# Mutating a nanobody against an IDEAL domain-containing protein

The target is an IDEAL domain-containing protein from Bacillaceae.

Target sequence: MDLIVSSENGIKVECLEYGYKKENLVSHSKTLQCGDVLTVSNKGKYVVGVGWFVLISVNKKIKDYMWTKELEEAIHSNKTMPIIDCMLDYFNVSFQLDRALESRNKQLFLSLSEKKTKLSFLYNRISGKLPVGL

Starting nanobody, numbered sequentially along the chain like the target: QVQLQESGGGLVQAGGSLRLSCAASGSVRRLLLVTWYRQAPGKQREWVATMVFYVFTDYASSVEGRFTLSRDNAKNTVYLQMNSLKPEDTAVYYCNLERFGQNYWGQGTQVTVSS

Predicted structure:
Amino acid sequence: MDLIVSSENGIKVECLEYGYKKENLVSHSKTLQCGDVLTVSNKGKYVVGVGWFVLISVNKKIKDYMWTKELEEAIHSNKTMPIIDCMLDYFNVSFQLDRALESRNKQLFLSLSEKKTKLSFLYNRISGKLPVGL
Amino acid sequence: QVQLQESGGGLVQAGGSLRLSCAASGSVRRLLLVTWYRQAPGKQREWVATMVFYVFTDYASSVEGRFTLSRDNAKNTVYLQMNSLKPEDTAVYYCNLERFGQNYWGQGTQVTVSS
């Protein structure tokens, strides 16, 4: 599952350094920025009294064990989204813009144009994340 | 309201296979934190396997190599494939969804493995 950070202010997540239970957990806070692409790996750690941390790569580079509760909350609050959903939103807004032009609805066209600008930024981060000189 | 439905349980001979399903009601779009538990008669409920974000999986040592978690992208469903079943796998199997720090349970599905 690949995610993109869509919140303008980013999201804050706790990252595990070490510890296996709440009483000996050492963690640090990390801010993920708007447009960061997150790749969920098949590696995780359970911390007793806290829950799961999953190894996540940011922009295919930096990897951290991130607290899954905060990532779940970010998905449900629309601060991050699956890349597939972002692409579908981008194409849907592009389709709606064409319809607003056909109907000559200036107010709708202007509002959709603004929405497409943000989605275009996110879409370009997804499309441009293919390795060019890794 | 979150509702979970387990299915796929039944009676099987030792060495056989079953596939359990955990499906959520239509109001739940994603199963991001899913755990299977089981409870044998007279025993405490025990952890079997966990899937996180459809990618990370982990298993109890008693089932590792025999049980496999998977998902169906088109259906809001997580599967537990159980191979090489043993009589000691006989239990009621429960699916748990953790969502916003709360736990939701299905009613369970009976798995019986005869020798």

All structures and binding effects described here are predicted by computation, and none has been measured.

## Arg30Ser and Phe56Trp

What happens if the nanobody's CDR1 gets a smaller side chain, Arg30Ser, and its CDR2 a larger one, Phe56Trp? The pair is computed to be strongly unfavorable, so the starting design remains the parent, the best design so far.

Arg30 lies against target Pro82 and forms a salt bridge with Asp85, while Phe56 nestles among target Asn42, Lys43, Gly44, Trp52 and Val54. The mutant cannot be placed reliably on the target. Lost charge pairing or crowding could each be responsible.

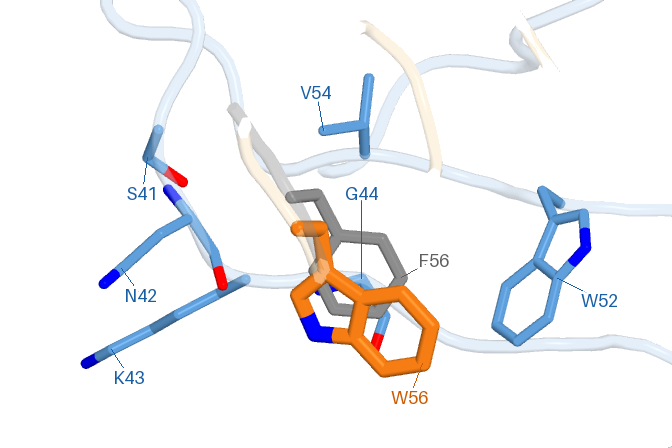
Phe56Trp near target Asn42, Trp52 and Val54, with the old side chain gray, the new one orange and target residues blue. Here and below, any dashes link polar atoms that lie close in one sampled model; a bond that most other predictions lack is treated as absent in the text.

## Val52Arg

Can CDR2 take a long, charged side chain through Val52Arg? By the model, this mutant is far less likely to bind. The nanobody's Val52 touches target Trp52, Val54 and Thr68, and with arginine no dependable binding arrangement emerges. This largely nonpolar patch probably cannot accommodate the bulk and charge.

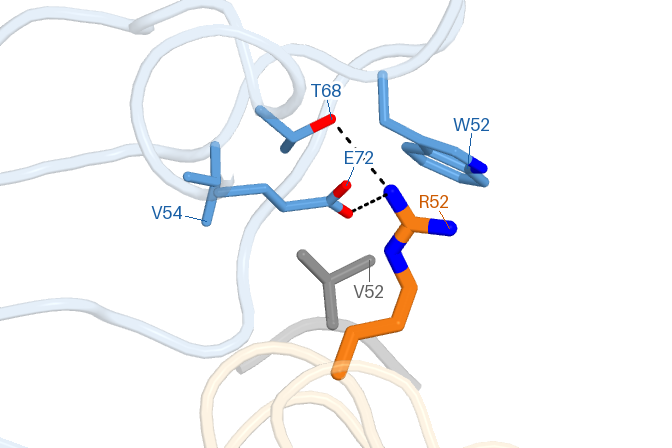
Val52Arg beside target Trp52, Val54, Thr68 and Glu72.

## Phe56Pro

How does the compact ring of Phe56Pro compare with an aromatic one? It is computed to be highly unfavorable, and the nanobody's position becomes uncertain. Proline offers much less surface to target Trp52 and Val54, and it also restricts the backbone, which may distort CDR2.

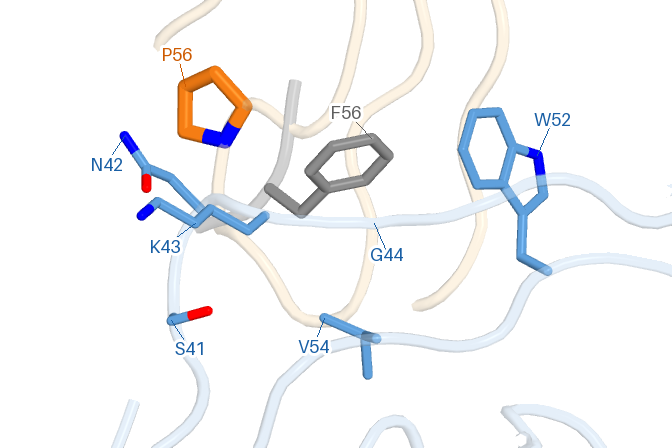
Phe56Pro near target Asn42, Gly44, Trp52 and Val54.

## Thr57Tyr

Is there room for an aromatic ring next door, with Thr57Tyr? The model makes this mutant less likely to bind, and it is dropped. Neither side chain holds a consistent contact with the target. The nanobody's Phe56 loses touch with target Val54 while Phe53 gains it, so the cost may come from a shift in the loop.

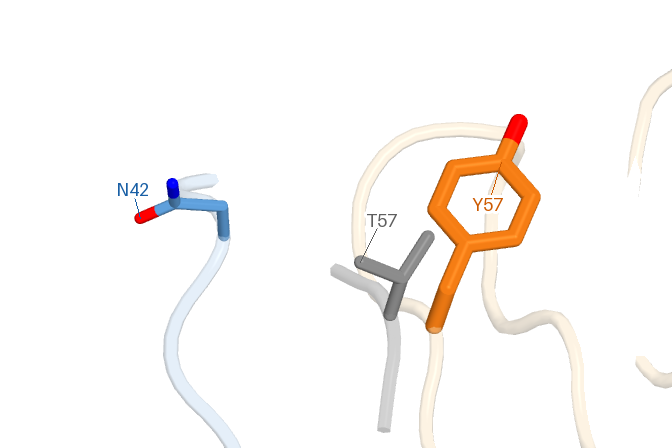
Thr57Tyr near target Asn42.

## Arg30Tyr

What comes of trading charge for a ring with Arg30Tyr? The trade is computed to be favorable, and this design becomes the parent. Tyrosine retains the contact with target Pro82, replaces the salt bridge to Asp85 with a hydrogen bond, and also reaches Met1 and Ile75. It seems to suit a site where nonpolar surface borders an acidic group.

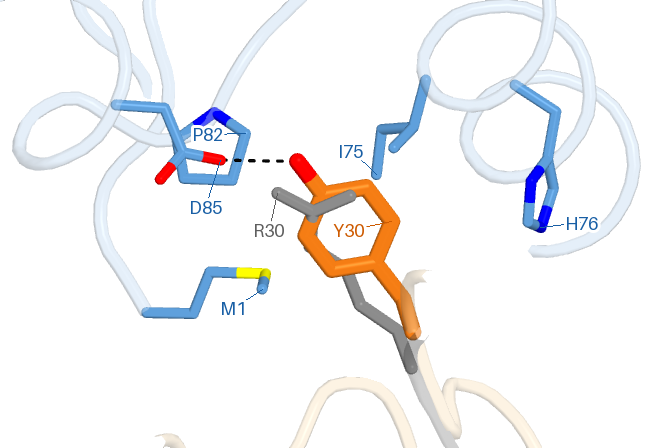
Arg30Tyr among target Met1, Ile75, Pro82 and Asp85.

## Tyr54Leu and Arg99Lys

How does the parent respond to Tyr54Leu in CDR2 together with Arg99Lys in CDR3? Binding is less likely, by the model, so neither is kept.

Leucine touches target Met1 as tyrosine does. Lys99 rests against target His76, where arginine only grazes His76 and Glu72. Elsewhere, the nanobody's Leu32 lets go of target Met1, and its Thr50 of target Trp52. These indirect losses may matter, but cannot be assigned to either mutation.

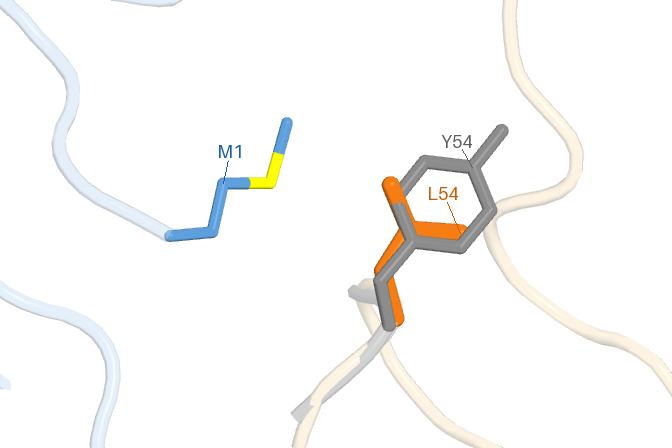
Tyr54Leu beside target Met1.

## Phe100Asp

What does a negative charge in CDR3 do, as in Phe100Asp? It is computed to be favorable and is carried forward.

The backbone hydrogen bond to target Glu72 survives, but the ring's contacts with Glu73 and His76 disappear, and aspartate sits near the like charge of Glu72. These local changes do not explain the gain. New contacts in CDR1, from Tyr30 to target Asp85 and Leu33 to target Glu72, may reflect better seating overall.

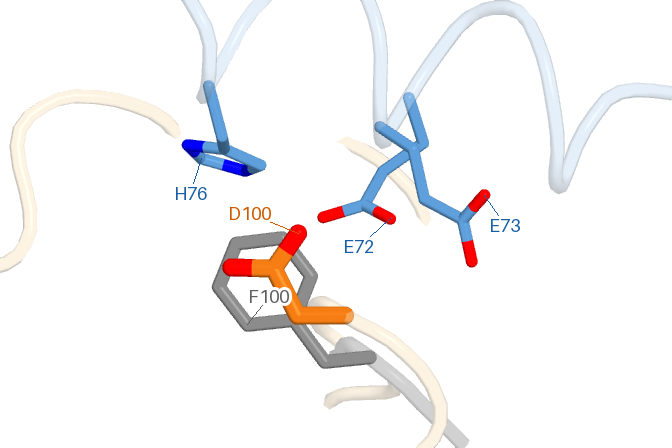
Phe100Asp near target Glu72, Glu73 and His76.

## Phe53Tyr and Asp58Leu

What if CDR2 gains a hydroxyl through Phe53Tyr and loses a charge through Asp58Leu? The combination is computed to be very unfavorable, and the parent stands.

Phe53 sits among target Val40, Thr68, Leu71 and Glu72. Tyrosine additionally reaches Met1 and Ile75 and hydrogen-bonds to the backbone of Thr68 and Glu72. Leu58 only brushes target Trp52, which aspartate leans on. Meanwhile the nanobody's Leu33, Val52 and Phe56 lose target Glu72, Thr68 and Val54, respectively. New hydrogen bonds may come at their neighbors' expense, though either mutation could be the cause.

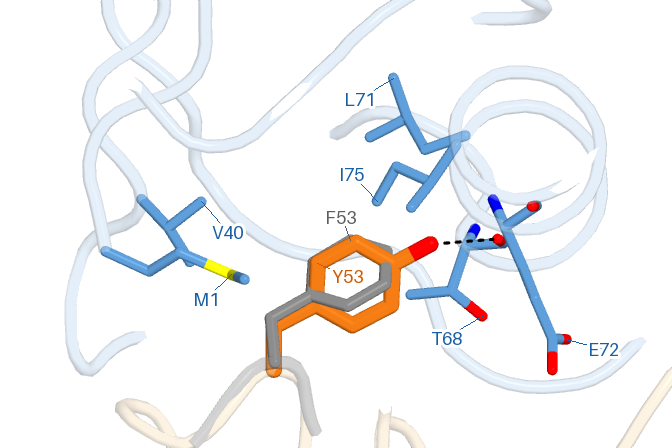
Phe53Tyr among target Val40, Thr68, Leu71, Glu72 and Ile75.

## Asp58Asn

Does removing the charge while preserving the shape, with Asp58Asn, make a difference? The computed effect is about neutral, so the parent keeps aspartate. Both side chains lie against target Trp52, suggesting that the charge contributes little.

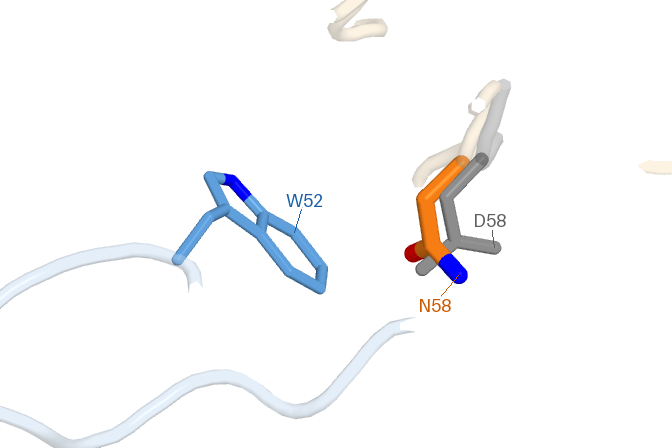
Asp58Asn beside target Trp52.

## Gln102Lys

What does Gln102Lys do by adding positive charge to CDR3? By the model, binding is about as likely as before, and the parent is unchanged. Neither residue makes lasting contact with the target, so the charge has no evident partner.

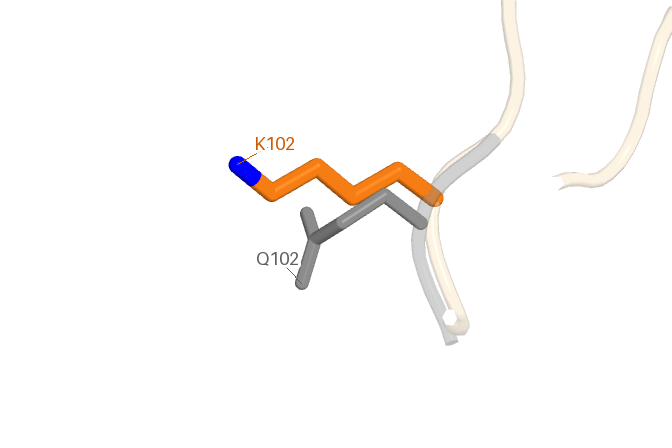
Gln102Lys, with no target residue close enough to draw.

## Asp58Gly

What follows from removing a side chain entirely, with Asp58Gly? This is computed to be roughly neutral and is not adopted. Glycine gives up the contact with target Trp52, but the nanobody's Trp47 now meets that residue, perhaps compensating. Tyr30 also loses its packing against target Asp85, with little apparent cost.

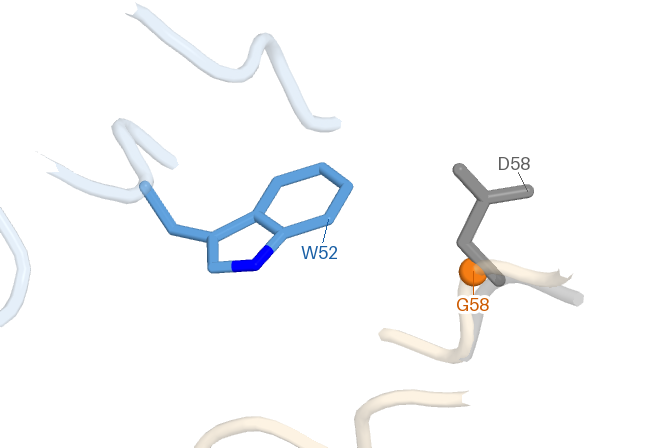
Asp58Gly near target Trp52.

## Glu98Asp and Asp100Lys

How does CDR3 fare with a shorter acid, Glu98Asp, and a reversed charge, Asp100Lys? The model finds this design more likely to bind, and it becomes the parent.

Glu98 only skims target Lys69 and Glu72, whereas Asp98 forms a salt bridge with Lys69. Lys100 preserves the backbone hydrogen bond to target Glu72, removes the like-charge pairing and lies along His76. The nanobody's Leu33 also gains contact with Lys69. A better charge match to this helix is plausible, although the credit belongs to the pair.

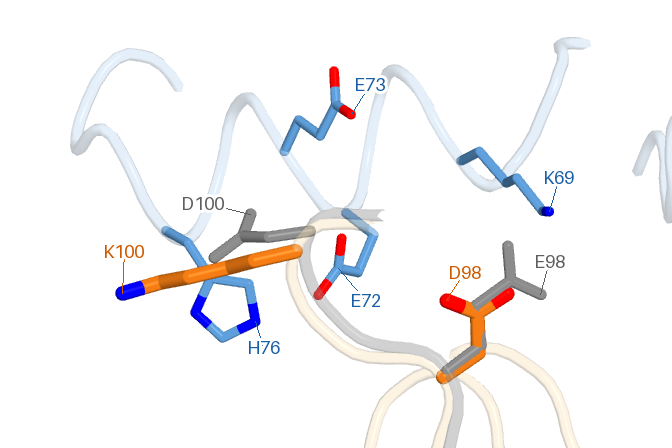
Glu98Asp and Asp100Lys facing target Lys69, Glu72, Glu73 and His76.

## Phe56Ile

Can a branched hydrophobic side chain stand in for the ring, with Phe56Ile? The swap is computed to be strongly unfavorable and is discarded.

Isoleucine still touches target Asn42, Lys43, Trp52 and Val54, but misses Gly44. The nanobody's Phe53 gains target Ile75, while Leu33 loses Lys69 and Glu72, and Thr50 loses Trp52. Considered alongside proline and tryptophan, this suggests a site that depends on phenylalanine's size and flat shape.

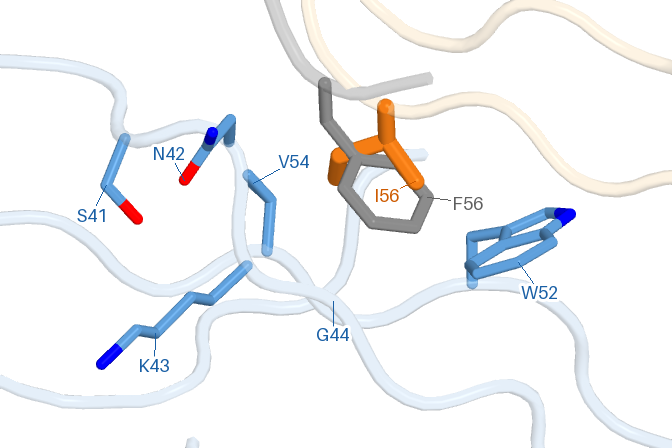
Phe56Ile near target Asn42, Lys43, Gly44, Trp52 and Val54.

## Leu32Asn and Asp58Thr

What results from pairing Leu32Asn in CDR1 with Asp58Thr in CDR2? The mutant is much less likely to bind, by the model, so the parent stays.

Leu32 spans target Met1, Glu72 and Ile75, but asparagine retains only Glu72, and neighboring Leu33 loses target Lys69. Thr58 maintains the contact with target Trp52. Given the earlier tolerance of asparagine and glycine at position 58, suspicion falls on Leu32Asn, though this trial cannot separate them.

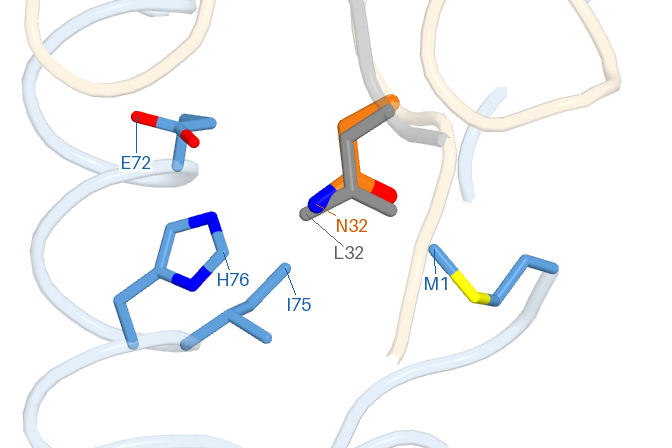
Leu32Asn near target Met1, Glu72 and Ile75.

## Leu32Tyr

How does the larger, aromatic side chain of Leu32Tyr sit here? It is computed to be highly unfavorable and is set aside. Tyrosine reaches target Met1, Glu72 and Ile75 just as leucine does, but the nanobody's Tyr30 loses Ile75. The two rings may compete for space.

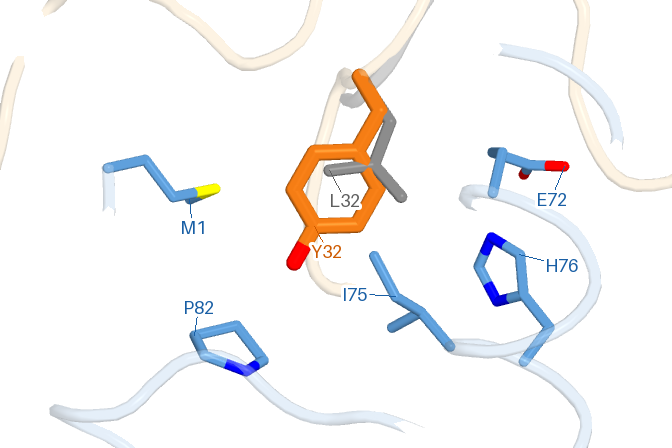
Leu32Tyr near target Met1, Glu72, Ile75 and Pro82.

## Leu32Asn

What does Leu32Asn do on its own? By the model, it makes binding far less likely, so it needs no help from Asp58Thr to cause a large loss.

Asparagine makes only glancing contact with target Met1, Glu72, Ile75 and His76. The nanobody's Phe53 picks up Met1 and Ile75, while Val55 loses Met1. A polar amide is probably a poor cover for this partly nonpolar surface.

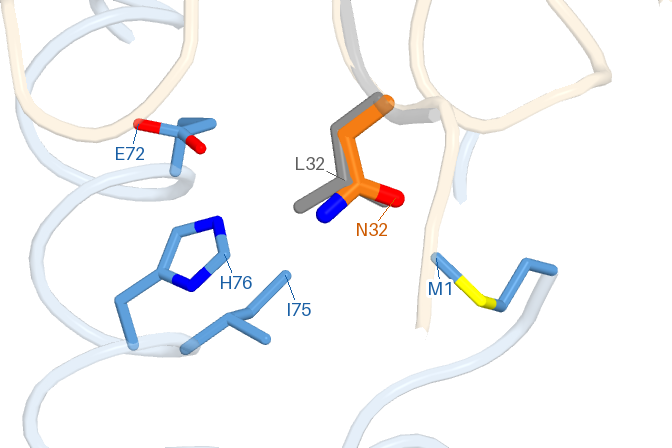
Leu32Asn beside target Met1, Glu72, Ile75 and His76.

## Val55Gly and Asp98Glu

What happens when Val55Gly trims CDR2 and Asp98Glu restores the longer acid in CDR3? Together they are computed to be very unfavorable, and neither is retained.

In the parent, Val55 touches target Met1, Val40 and Ser41, and Asp98 pairs with target Lys69. The mutant has no reliable placement. Glycine removes nonpolar surface and adds flexibility, so it is the likelier cause, since earlier designs carrying Glu98 do settle on the target. Its effect is not isolated, however.

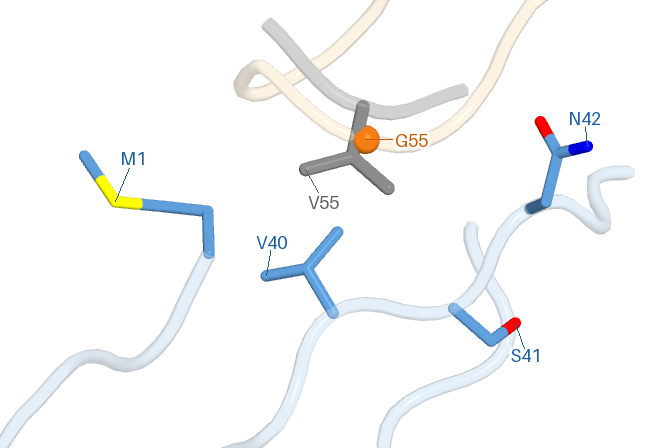
Val55Gly near target Met1, Val40, Ser41 and Asn42.

## Leu32Arg

How does a positive charge near target Glu72 fare, with Leu32Arg? The model rates this mutant much less likely to bind, and the parent keeps leucine.

Arginine forms a salt bridge with Glu72 and still touches Ile75, but gives up Met1. The nanobody's Lys100 gains a hydrogen bond to target His76, and Val55 gains Asn42. However, Tyr30, Leu33 and Phe53 lose target Ile75, Lys69 and Glu72, respectively. As with asparagine and tyrosine, leucine's nonpolar fit appears hard to replace.

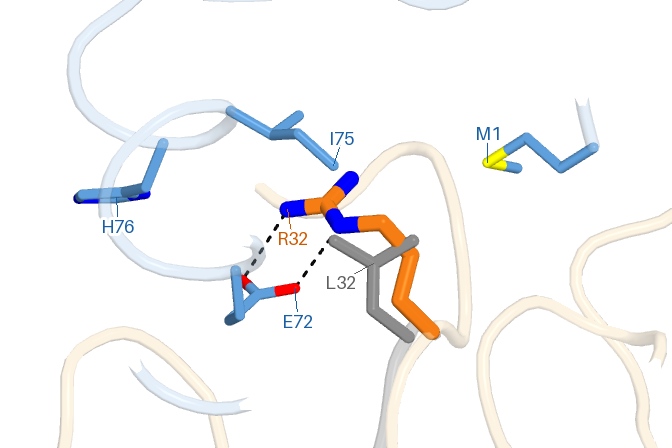
Leu32Arg near target Met1, Glu72, Ile75 and His76.

## What this target wants from a binder

The best design carries Arg30Tyr, Glu98Asp and Phe100Lys, the last reached by way of aspartate. By the model, it is far more likely to bind than the starting nanobody, and its interface is predicted with confidence.

Final sequence: QVQLQESGGGLVQAGGSLRLSCAASGSVRYLLLVTWYRQAPGKQREWVATMVFYVFTDYASSVEGRFTLSRDNAKNTVYLQMNSLKPEDTAVYYCNLDRKGQNYWGQGTQVTVSS

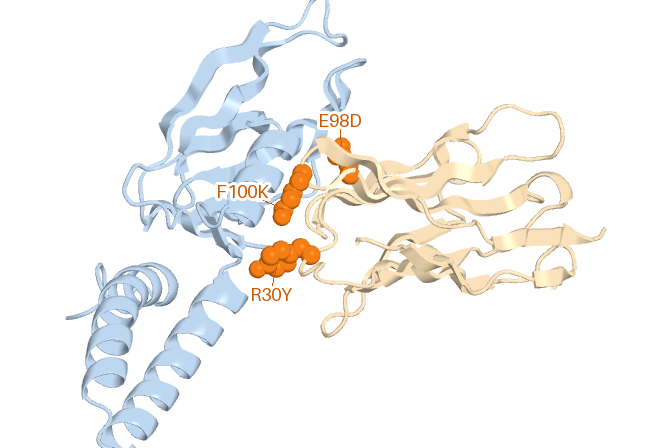
The final complex, with the target pale blue, the nanobody pale orange and side chains that differ from the start as orange spheres.

The predictions favor a closely fitted, nonpolar CDR2, with Val52 and Phe56 against target Trp52 and Val54. The nanobody's Phe53, Tyr54 and Val55 extend this surface toward target Met1, Val40 and Leu71, although each is mutated only as part of a pair.

In CDR1, they favor leucine at position 32, against target Met1, Glu72 and Ile75, and tyrosine at position 30, covering Ile75 and Pro82 while hydrogen-bonding to Asp85. In CDR3, they favor Asp98 and Lys100 together, facing target Lys69, Glu72 and His76. The backbone hydrogen bond from position 100 to Glu72 persists with every side chain tried.

Nanobody position 58 tolerates asparagine or glycine, and position 102 tolerates lysine, without predicted gain. The predictions argue against arginine at 52, reshaping Phe56, tyrosine at 57, and polar, charged or bulkier replacements for Leu32, even when these add a salt bridge.